# Antibody Fv substitutions at the interface with an HTH cro/C1-type domain

The target was a bacterial HTH cro/C1-type domain-containing protein.

Target sequence: MLFRRIRDLREDKDLNQSAIAGYLGIDQSTYSGYELGKVNVPIEALMKLADFHAVSLDYLTGRTNVKQAYPKE

Starting Fv, numbered sequentially along each chain: VH: EVQLVQSGAEVKKPGESLKISCKGSGYTSTLYYIGWVRQMPGKGLEWMGDIFLYNGRITYSEKFKVQVTISADKSISTAYLQWSSLKASDTAMYYCARNDTEKKDFSAGTYVYWGQGTLVTVSS VL: DIVMTQTPLSLSVTPGQPASISCRSSQSLVELFGESNLHWYLQKPGQSPQLLIYKVSNRLSGVPDRFSGSGSGTDFTLKISRVEAEDVGVYYCSQYRNNLTTFGQGTKVEIK

Here is the predicted structure of the unmutated complex.
Amino acid sequence: MLFRRIRDLREDKDLNQSAIAGYLGIDQSTYSGYELGKVNVPIEALMKLADFHAVSLDYLTGRTNVKQAYPKE
Amino acid sequence: EVQLVQSGAEVKKPGESLKISCKGSGYTSTLYYIGWVRQMPGKGLEWMGDIFLYNGRITYSEKFKVQVTISADKSISTAYLQWSSLKASDTAMYYCARNDTEKKDFSAGTYVYWGQGTLVTVSS
Amino acid sequence: DIVMTQTPLSLSVTPGQPASISCRSSQSLVELFGESNLHWYLQKPGQSPQLLIYKVSNRLSGVPDRFSGSGSGTDFTLKISRVEAEDVGVYYCSQYRNNLTTFGQGTKVEIK
Repeated sequence: MLFRRIRDLREDKDLNQSAIAGYLGIDQSTYSGYELGKVNVPIEALMKLADFHAVSLDYLTGRTNVKQAYPKE
Repeated sequence: EVQLVQSGAEVKKPGESLKISCKGSGYTSTLYYIGWVRQMPGKGLEWMGDIFLYNGRITYSEKFKVQVTISADKSISTAYLQWSSLKASDTAMYYCARNDTEKKDFSAGTYVYWGQGTLVTVSS
Repeated sequence: DIVMTQTPLSLSVTPGQPASISCRSSQSLVELFGESNLHWYLQKPGQSPQLLIYKVSNRLSGVPDRFSGSGSGTDFTLKISRVEAEDVGVYYCSQYRNNLTTFGQGTKVEIK
């Protein structure tokens, strides 16, 4: 499954894939596969990416155009 | 400008411990790798391992995995290479090197920036 | 572990003549998406290494166009079309795969 915003948010920060792969603790080739939709993205990685980019999971996965996460209890 | 400044040359005896440093400057993020490279006198480059400064994740070359310890203090943008007990065969130049995280074609192993080297001499 | 083998280990060149350095890997360096993290460095006498070519054929900014890289799979080549005095030093290939870097043994280039 392709999550286009994963790449868009990284490019908006002018960071290359090595920076994000390092943040996630994975091989850069695995991360490249996430951006191309060739490798399934684990939920843990999506949560870390949402935290890194300071956006909601719904925004990251394309289910909304609203960046802000709902407040936690 | 990005710079890597290494600690000064060392003259040691076998059995002594040693910790050398590599301090990065000119970049505000810790989202990069610092690799350590050994060059024995008259010999080629040998990759020893690297560390991702942000979270301290270390990868060692199998050859060096039990011989050295790589560490970092990200609060001062500094990576370390250390020995618990030096041998004469540890006599070498030690370089640190860093990737670039802003150019999209570069990987963790694309060493754009290099320190000046730290000469370690171990003799009886 | 991937072993990188360079040939020749030493090369003596008349100024203005071409030079060619081979780098062979023990395993294919083609990543899942077609790229190869094969890089070339030059270490001039008394200096730290410097990056010349990244990902097989891409020259780093400021590297003269007389340097070119090529190859695929396990076989890679660095060519210098016309060797100049400033090109003297030791050339290393490197690879990066599975979070590991390895260097070739180096090729010393001298001027006759």

All structures and effects reported here were computed by structure prediction rather than measured.

## The CDR3 loops and their neighbours

Round 1 introduced VL p.Asn98Gly, giving what was predicted to be a better binder. At this CDR-L3 position, asparagine and glycine both only grazed target Asp27, so the contacts did not explain the gain. Glycine may have allowed a more relaxed backbone conformation. The substitution was carried forward.

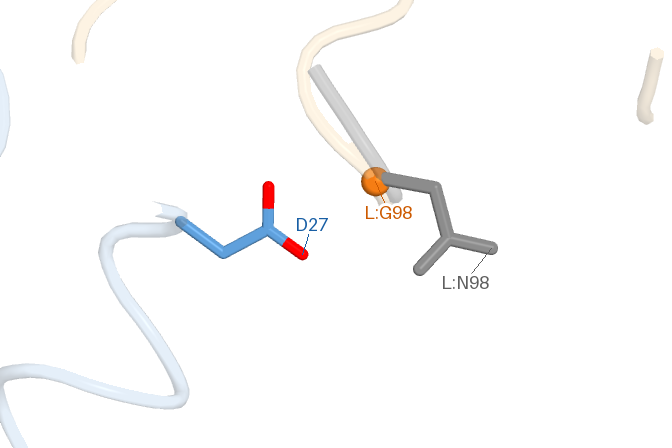
VL p.Asn98Gly beside target Asp27, with the old side chain in gray, the new in orange and target residues in blue. Only one of the repeated predictions is pictured each time, with dashes for its possible hydrogen bonds; the discussion ignores those that don't recur across predictions.

In round 2, VH p.Tyr54Glu with VH p.Ala108Pro was expected to weaken the complex. In CDR-H2, glutamate lost the tyrosine's packing against target Tyr23. In CDR-H3, proline rested against target Ser18, which alanine had only brushed, while VL Asn99 lost its packing with target Asp27. Removing the aromatic contact was a plausible cost, but neither substitution was tested alone. Both were discarded.

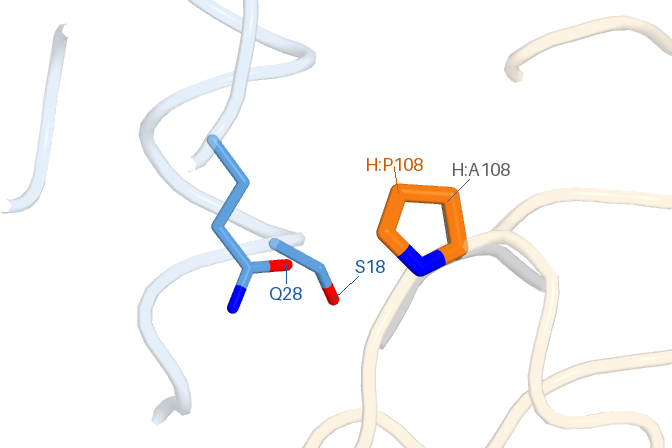
VH p.Ala108Pro with target Ser18 and Gln28.

With VH p.Ala108Asn in round 3, the Fv was predicted to bind less readily. Like alanine, asparagine lay at the fringe of target Ser18 and Gln28. Elsewhere, VH Leu31 gained packing with target Tyr23, but VH Tyr33 lost its contacts with target Ser18 and Gly22, and VH Phe52 its packing with target Ala19. The amide may have disturbed its neighbours, and alanine was retained.

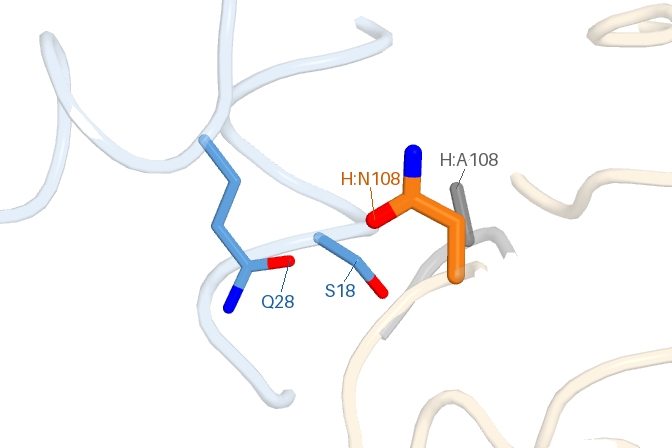
VH p.Ala108Asn with target Ser18 and Gln28.

By the model's reckoning, the round 4 variant, VH p.Asn99Arg with VH p.Ser107Phe, was a far weaker binder than the best design so far. VH Asn99 had hydrogen-bonded to target Ser18, and VH Ser107 had lightly touched target Ser18 and Gln28. The variant could not be placed reliably on the target, perhaps because one or both larger side chains crowded CDR-H3. Neither was kept.

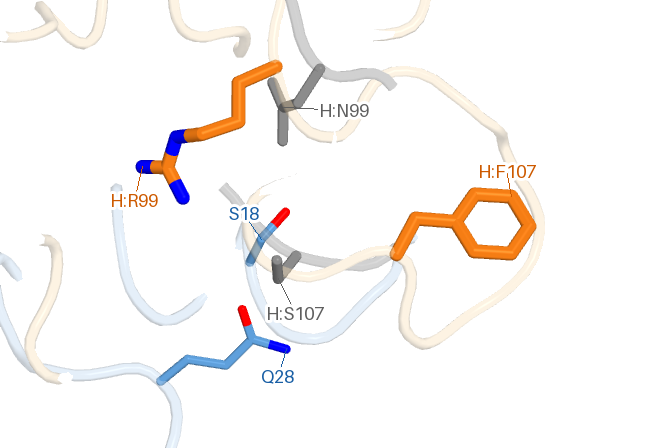
VH p.Asn99Arg and VH p.Ser107Phe, laid onto the earlier design's pose, with target Ser18 and Gln28.

Once VH p.Thr101Arg was introduced in round 5, the modelled interaction weakened greatly. Threonine had lain against target Ala19 and shared a main-chain hydrogen bond with target Asn16. With arginine, the binding geometry became uncertain, suggesting that a long, charged side chain did not suit such a close approach of backbones. Threonine stayed.

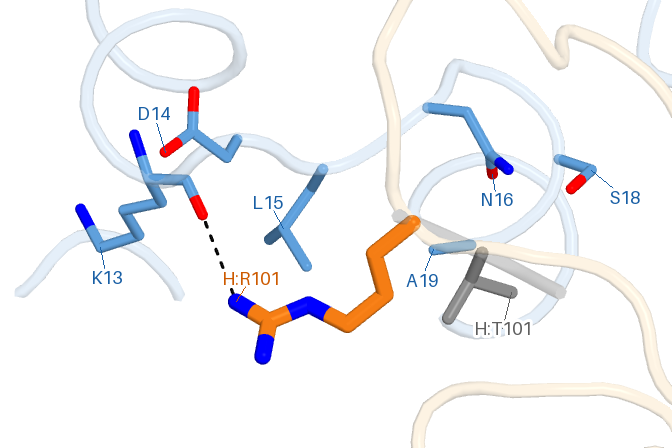
VH p.Thr101Arg with target residues including Asn16, Ser18 and Ala19.

## CDR-L1 and the interface periphery

Round 6 concerned VL p.Phe33Asp, and predicted binding improved. Phenylalanine had lain across target Ser32, Gly33, Leu36 and Lys38, whereas aspartate only skimmed Ser32 and Leu36. The adjacent VL Leu32, however, gained a backbone hydrogen bond to target Lys38. A smaller, acidic residue may have helped the loop settle near that lysine. The substitution was carried forward.

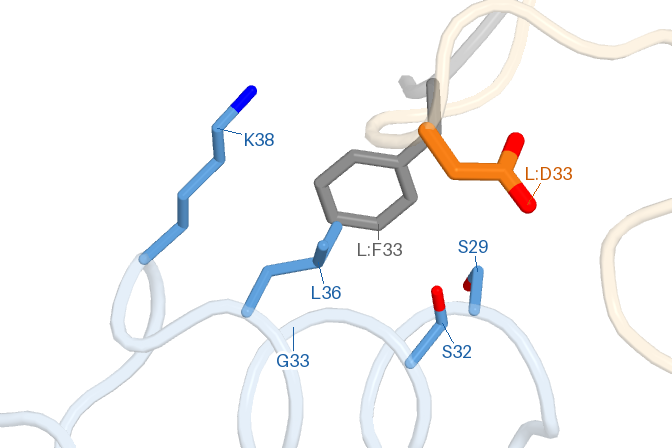
VL p.Phe33Asp with target Ser29, Ser32, Gly33, Leu36 and Lys38.

Round 7, VL p.Glu31Leu, yielded a worse predicted binder. Both residues made only marginal contact with target Ser29. In CDR-L3, the hydrogen bond from VL Asn99 to target Asp27 gave way to bonds from the backbones of VL Gly98 and Asn99. Leucine may have been poorly suited to these polar surroundings, and glutamate was retained.

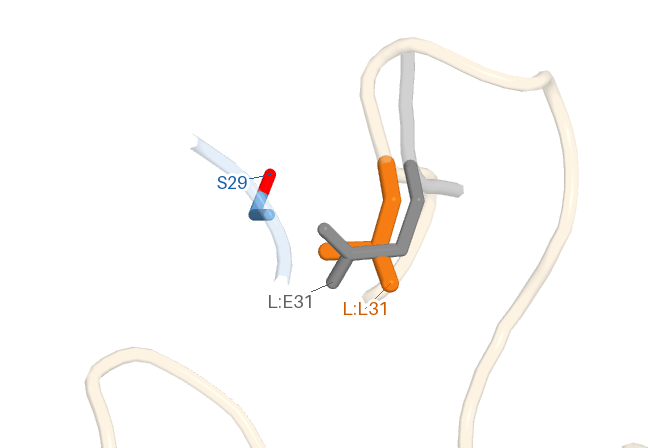
VL p.Glu31Leu with target Ser29.

In round 8, VH p.Gly56Ser with VL p.Leu32Pro was expected to leave the complex about as stable as before. Neither residue at VH position 56 engaged the target consistently. Proline preserved the backbone bond to target Lys38 and added packing against target Ser29 and Ser32. VL Glu31 gained a hydrogen bond to target Ser29, but VL Asn99 lost its bond to target Asp27. These changes may have cancelled out, and the pair was not adopted.

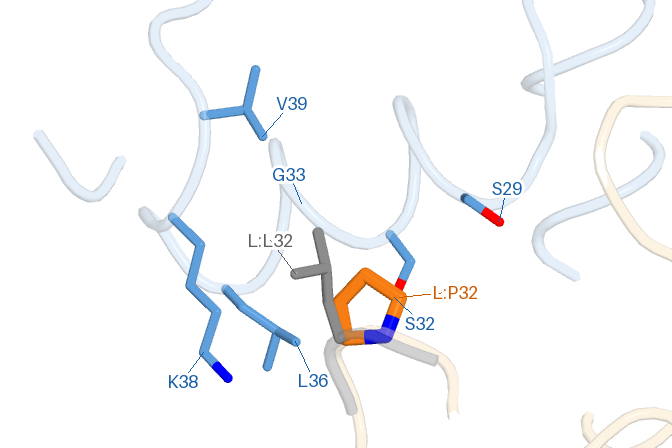
VL p.Leu32Pro with target residues including Ser29, Ser32 and Lys38.

## The VH loops along target Asp14 to Gln28

Carrying VH p.Arg57Ser and VH p.Asn99His, the round 9 Fv was predicted to bind less readily. Serine gave up the arginine's packing against target Gly25, while histidine maintained the hydrogen bond to target Ser18. VH Tyr33 lost its bonds to the target backbone at Ser18 and Gly22, and VL Asn99 its bond to target Asp27. The cost could not be apportioned between the substitutions, and both were dropped.

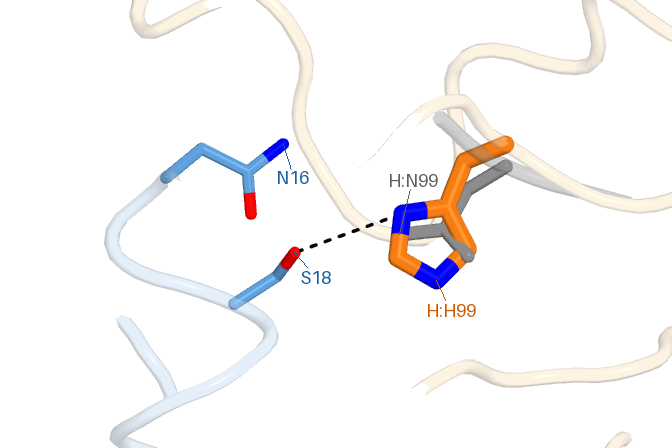
VH p.Asn99His with target Asn16 and Ser18.

In round 10, the model judged VH p.Tyr33Arg a far weaker binder than the best design so far. This CDR-H1 tyrosine had packed against target Ser18 and hydrogen-bonded to the target backbone at Ser18 and Gly22. Arginine scarcely reached Gly22, and VH Phe52 lost its packing with target Ala19. The rigid ring probably held its hydroxyl in a geometry that a flexible side chain could not reproduce. Tyrosine was kept.

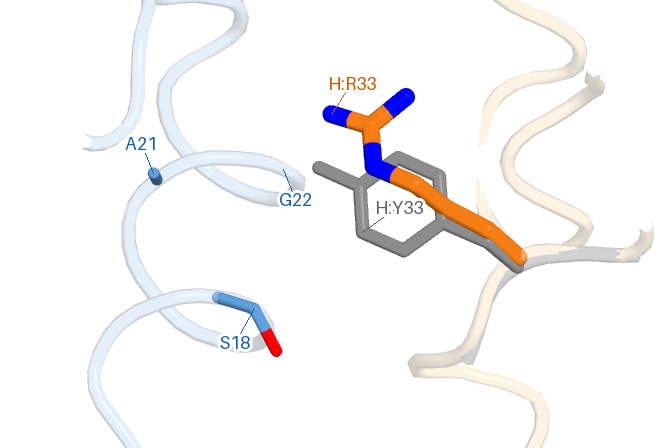
VH p.Tyr33Arg with target Ser18, Ala21 and Gly22.

Once VH p.Lys103Ile and VH p.Tyr111Leu were introduced in round 11, the modelled interaction strengthened. In the preceding design, lysine had rested against target Asp14 and shared a main-chain hydrogen bond with it; isoleucine instead bonded through its backbone to target Asn16. VH position 111 had no persistent target contact in either form, and VH Ala108 lost a backbone bond to target Gln28. Either substitution might have favored a better CDR-H3 conformation, and both were carried forward.

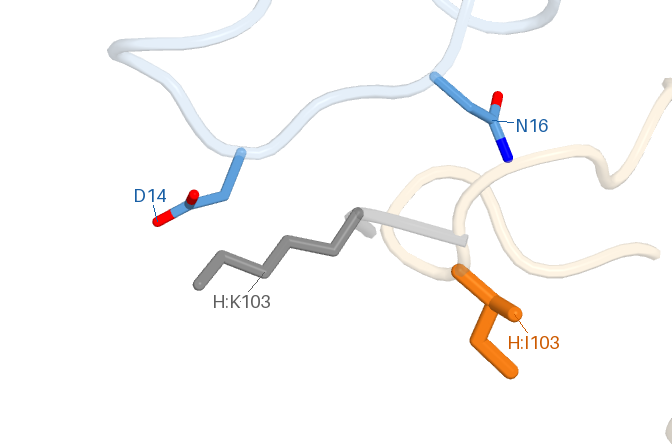
VH p.Lys103Ile with target Asp14 and Asn16.

Round 12 combined VH p.Arg57Leu with VH p.Ile103Leu, and predicted binding worsened sharply. VH Leu57 still lay against target Gly25 but lacked the arginine's hydrogen bond to that residue's backbone. VH Leu103 retained the backbone bond to target Asn16. The missing bond offered one explanation, although the loss of β-branching at VH position 103 could also have mattered. The pair was rejected.

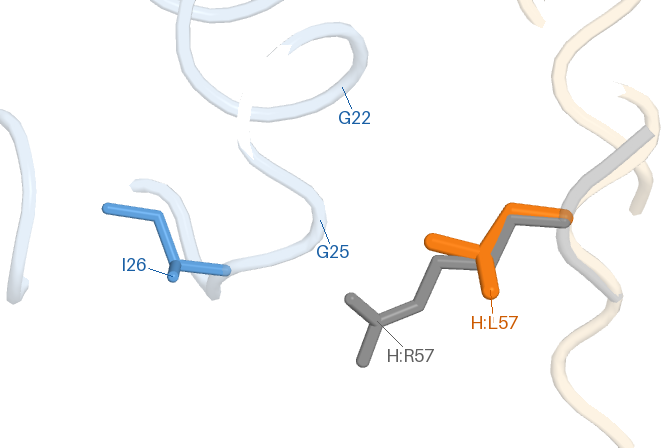
VH p.Arg57Leu with target Gly22, Gly25 and Ile26.

Round 13, VH p.Phe106Asn, produced a poorer binder in the prediction. Phenylalanine had bonded through its backbone to target Asn16. Asparagine instead packed against and hydrogen-bonded to target Gln17, and its backbone bonded to target Gln28, against which VH Ala108 now packed. Hydrogen bonds from VH Tyr33, Asn99 and Ile103 to target Gly22, Ser18 and Asn16, respectively, disappeared. The new contacts apparently did not compensate, and phenylalanine remained.

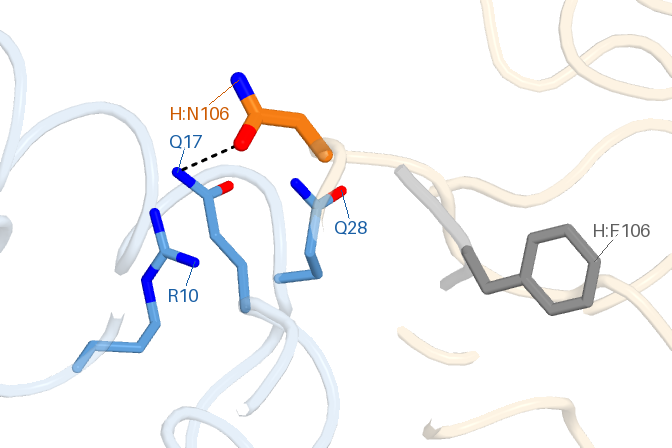
VH p.Phe106Asn, with the old binder laid onto the new pose, beside target Arg10, Gln17 and Gln28.

In round 14, VH p.Ala108Ser was expected to weaken the complex severely. Alanine had made only glancing contact with target Ser18 and Gln28, yet with serine no dependable arrangement of the complex emerged. Together with the asparagine result, this suggested that polarity was poorly tolerated here, although the contacts did not account for so large an effect. Alanine was again retained.

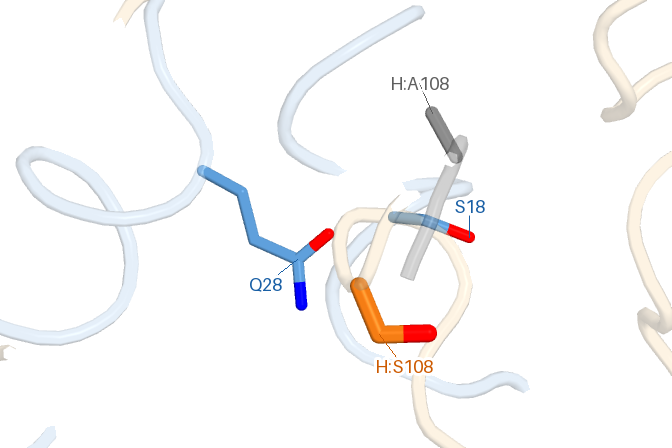
VH p.Ala108Ser, laid onto the earlier design's pose, with target Ser18 and Gln28.

With VH p.Ile103Val in round 15, the Fv was predicted to bind about as well as before. Both residues made the backbone hydrogen bond to target Asn16, and their shared β-branching may have supported a similar loop shape. Isoleucine was left in place.

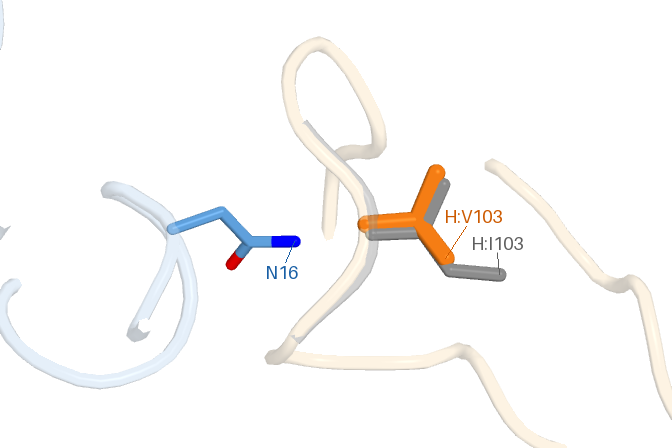
VH p.Ile103Val with target Asn16.

## The interface as a whole

The best design overall came from round 11 and carried VL p.Asn98Gly, VL p.Phe33Asp, VH p.Lys103Ile and VH p.Tyr111Leu. It was predicted to bind far better than the starting Fv, and its interface was modelled with confidence.

Final sequence: VH: EVQLVQSGAEVKKPGESLKISCKGSGYTSTLYYIGWVRQMPGKGLEWMGDIFLYNGRITYSEKFKVQVTISADKSISTAYLQWSSLKASDTAMYYCARNDTEIKDFSAGTLVYWGQGTLVTVSS VL: DIVMTQTPLSLSVTPGQPASISCRSSQSLVELDGESNLHWYLQKPGQSPQLLIYKVSNRLSGVPDRFSGSGSGTDFTLKISRVEAEDVGVYYCSQYRGNLTTFGQGTKVEIK

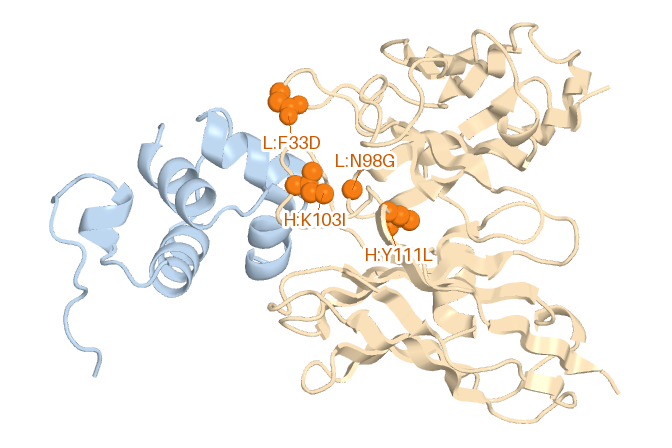
The final complex, with the target in pale blue, the binder in pale orange and side chains that differ from the start as orange spheres.

The predictions favored a binder that engaged target Asn16 through the CDR-H3 backbone at VH Asp100, Thr101, Ile103 and Phe106. Side chains still mattered in this loop: compact threonine was preferred at 101, isoleucine or valine at 103, phenylalanine at 106 and small, nonpolar alanine at 108, with VH Asn99 hydrogen-bonding to target Ser18.

Along the target helix from Ser18 to Tyr23, the favored design presented the aromatic VH Tyr33, Phe52 and Tyr54, while VH Leu31 met target Phe52. The donors VH Tyr33 and Asn55 bonded to the target backbone at Gly22, and VH Arg57 at Gly25. Substitutions at VH positions 54, 57 and 99 were only tested in pairs, so those preferences were less certain.

In VL, the predictions favored acidic residues at 31 and 33, flanking the backbone bond from Leu32 to target Lys38, and glycine at 98, beside the contact from Asn99 to target Asp27. They disfavored arginine at VH 33 or 101, polar residues at VH 108, leucine at VL 31, and new contacts gained at the expense of the hydrogen bonds to target Asn16, Ser18 and Gly22.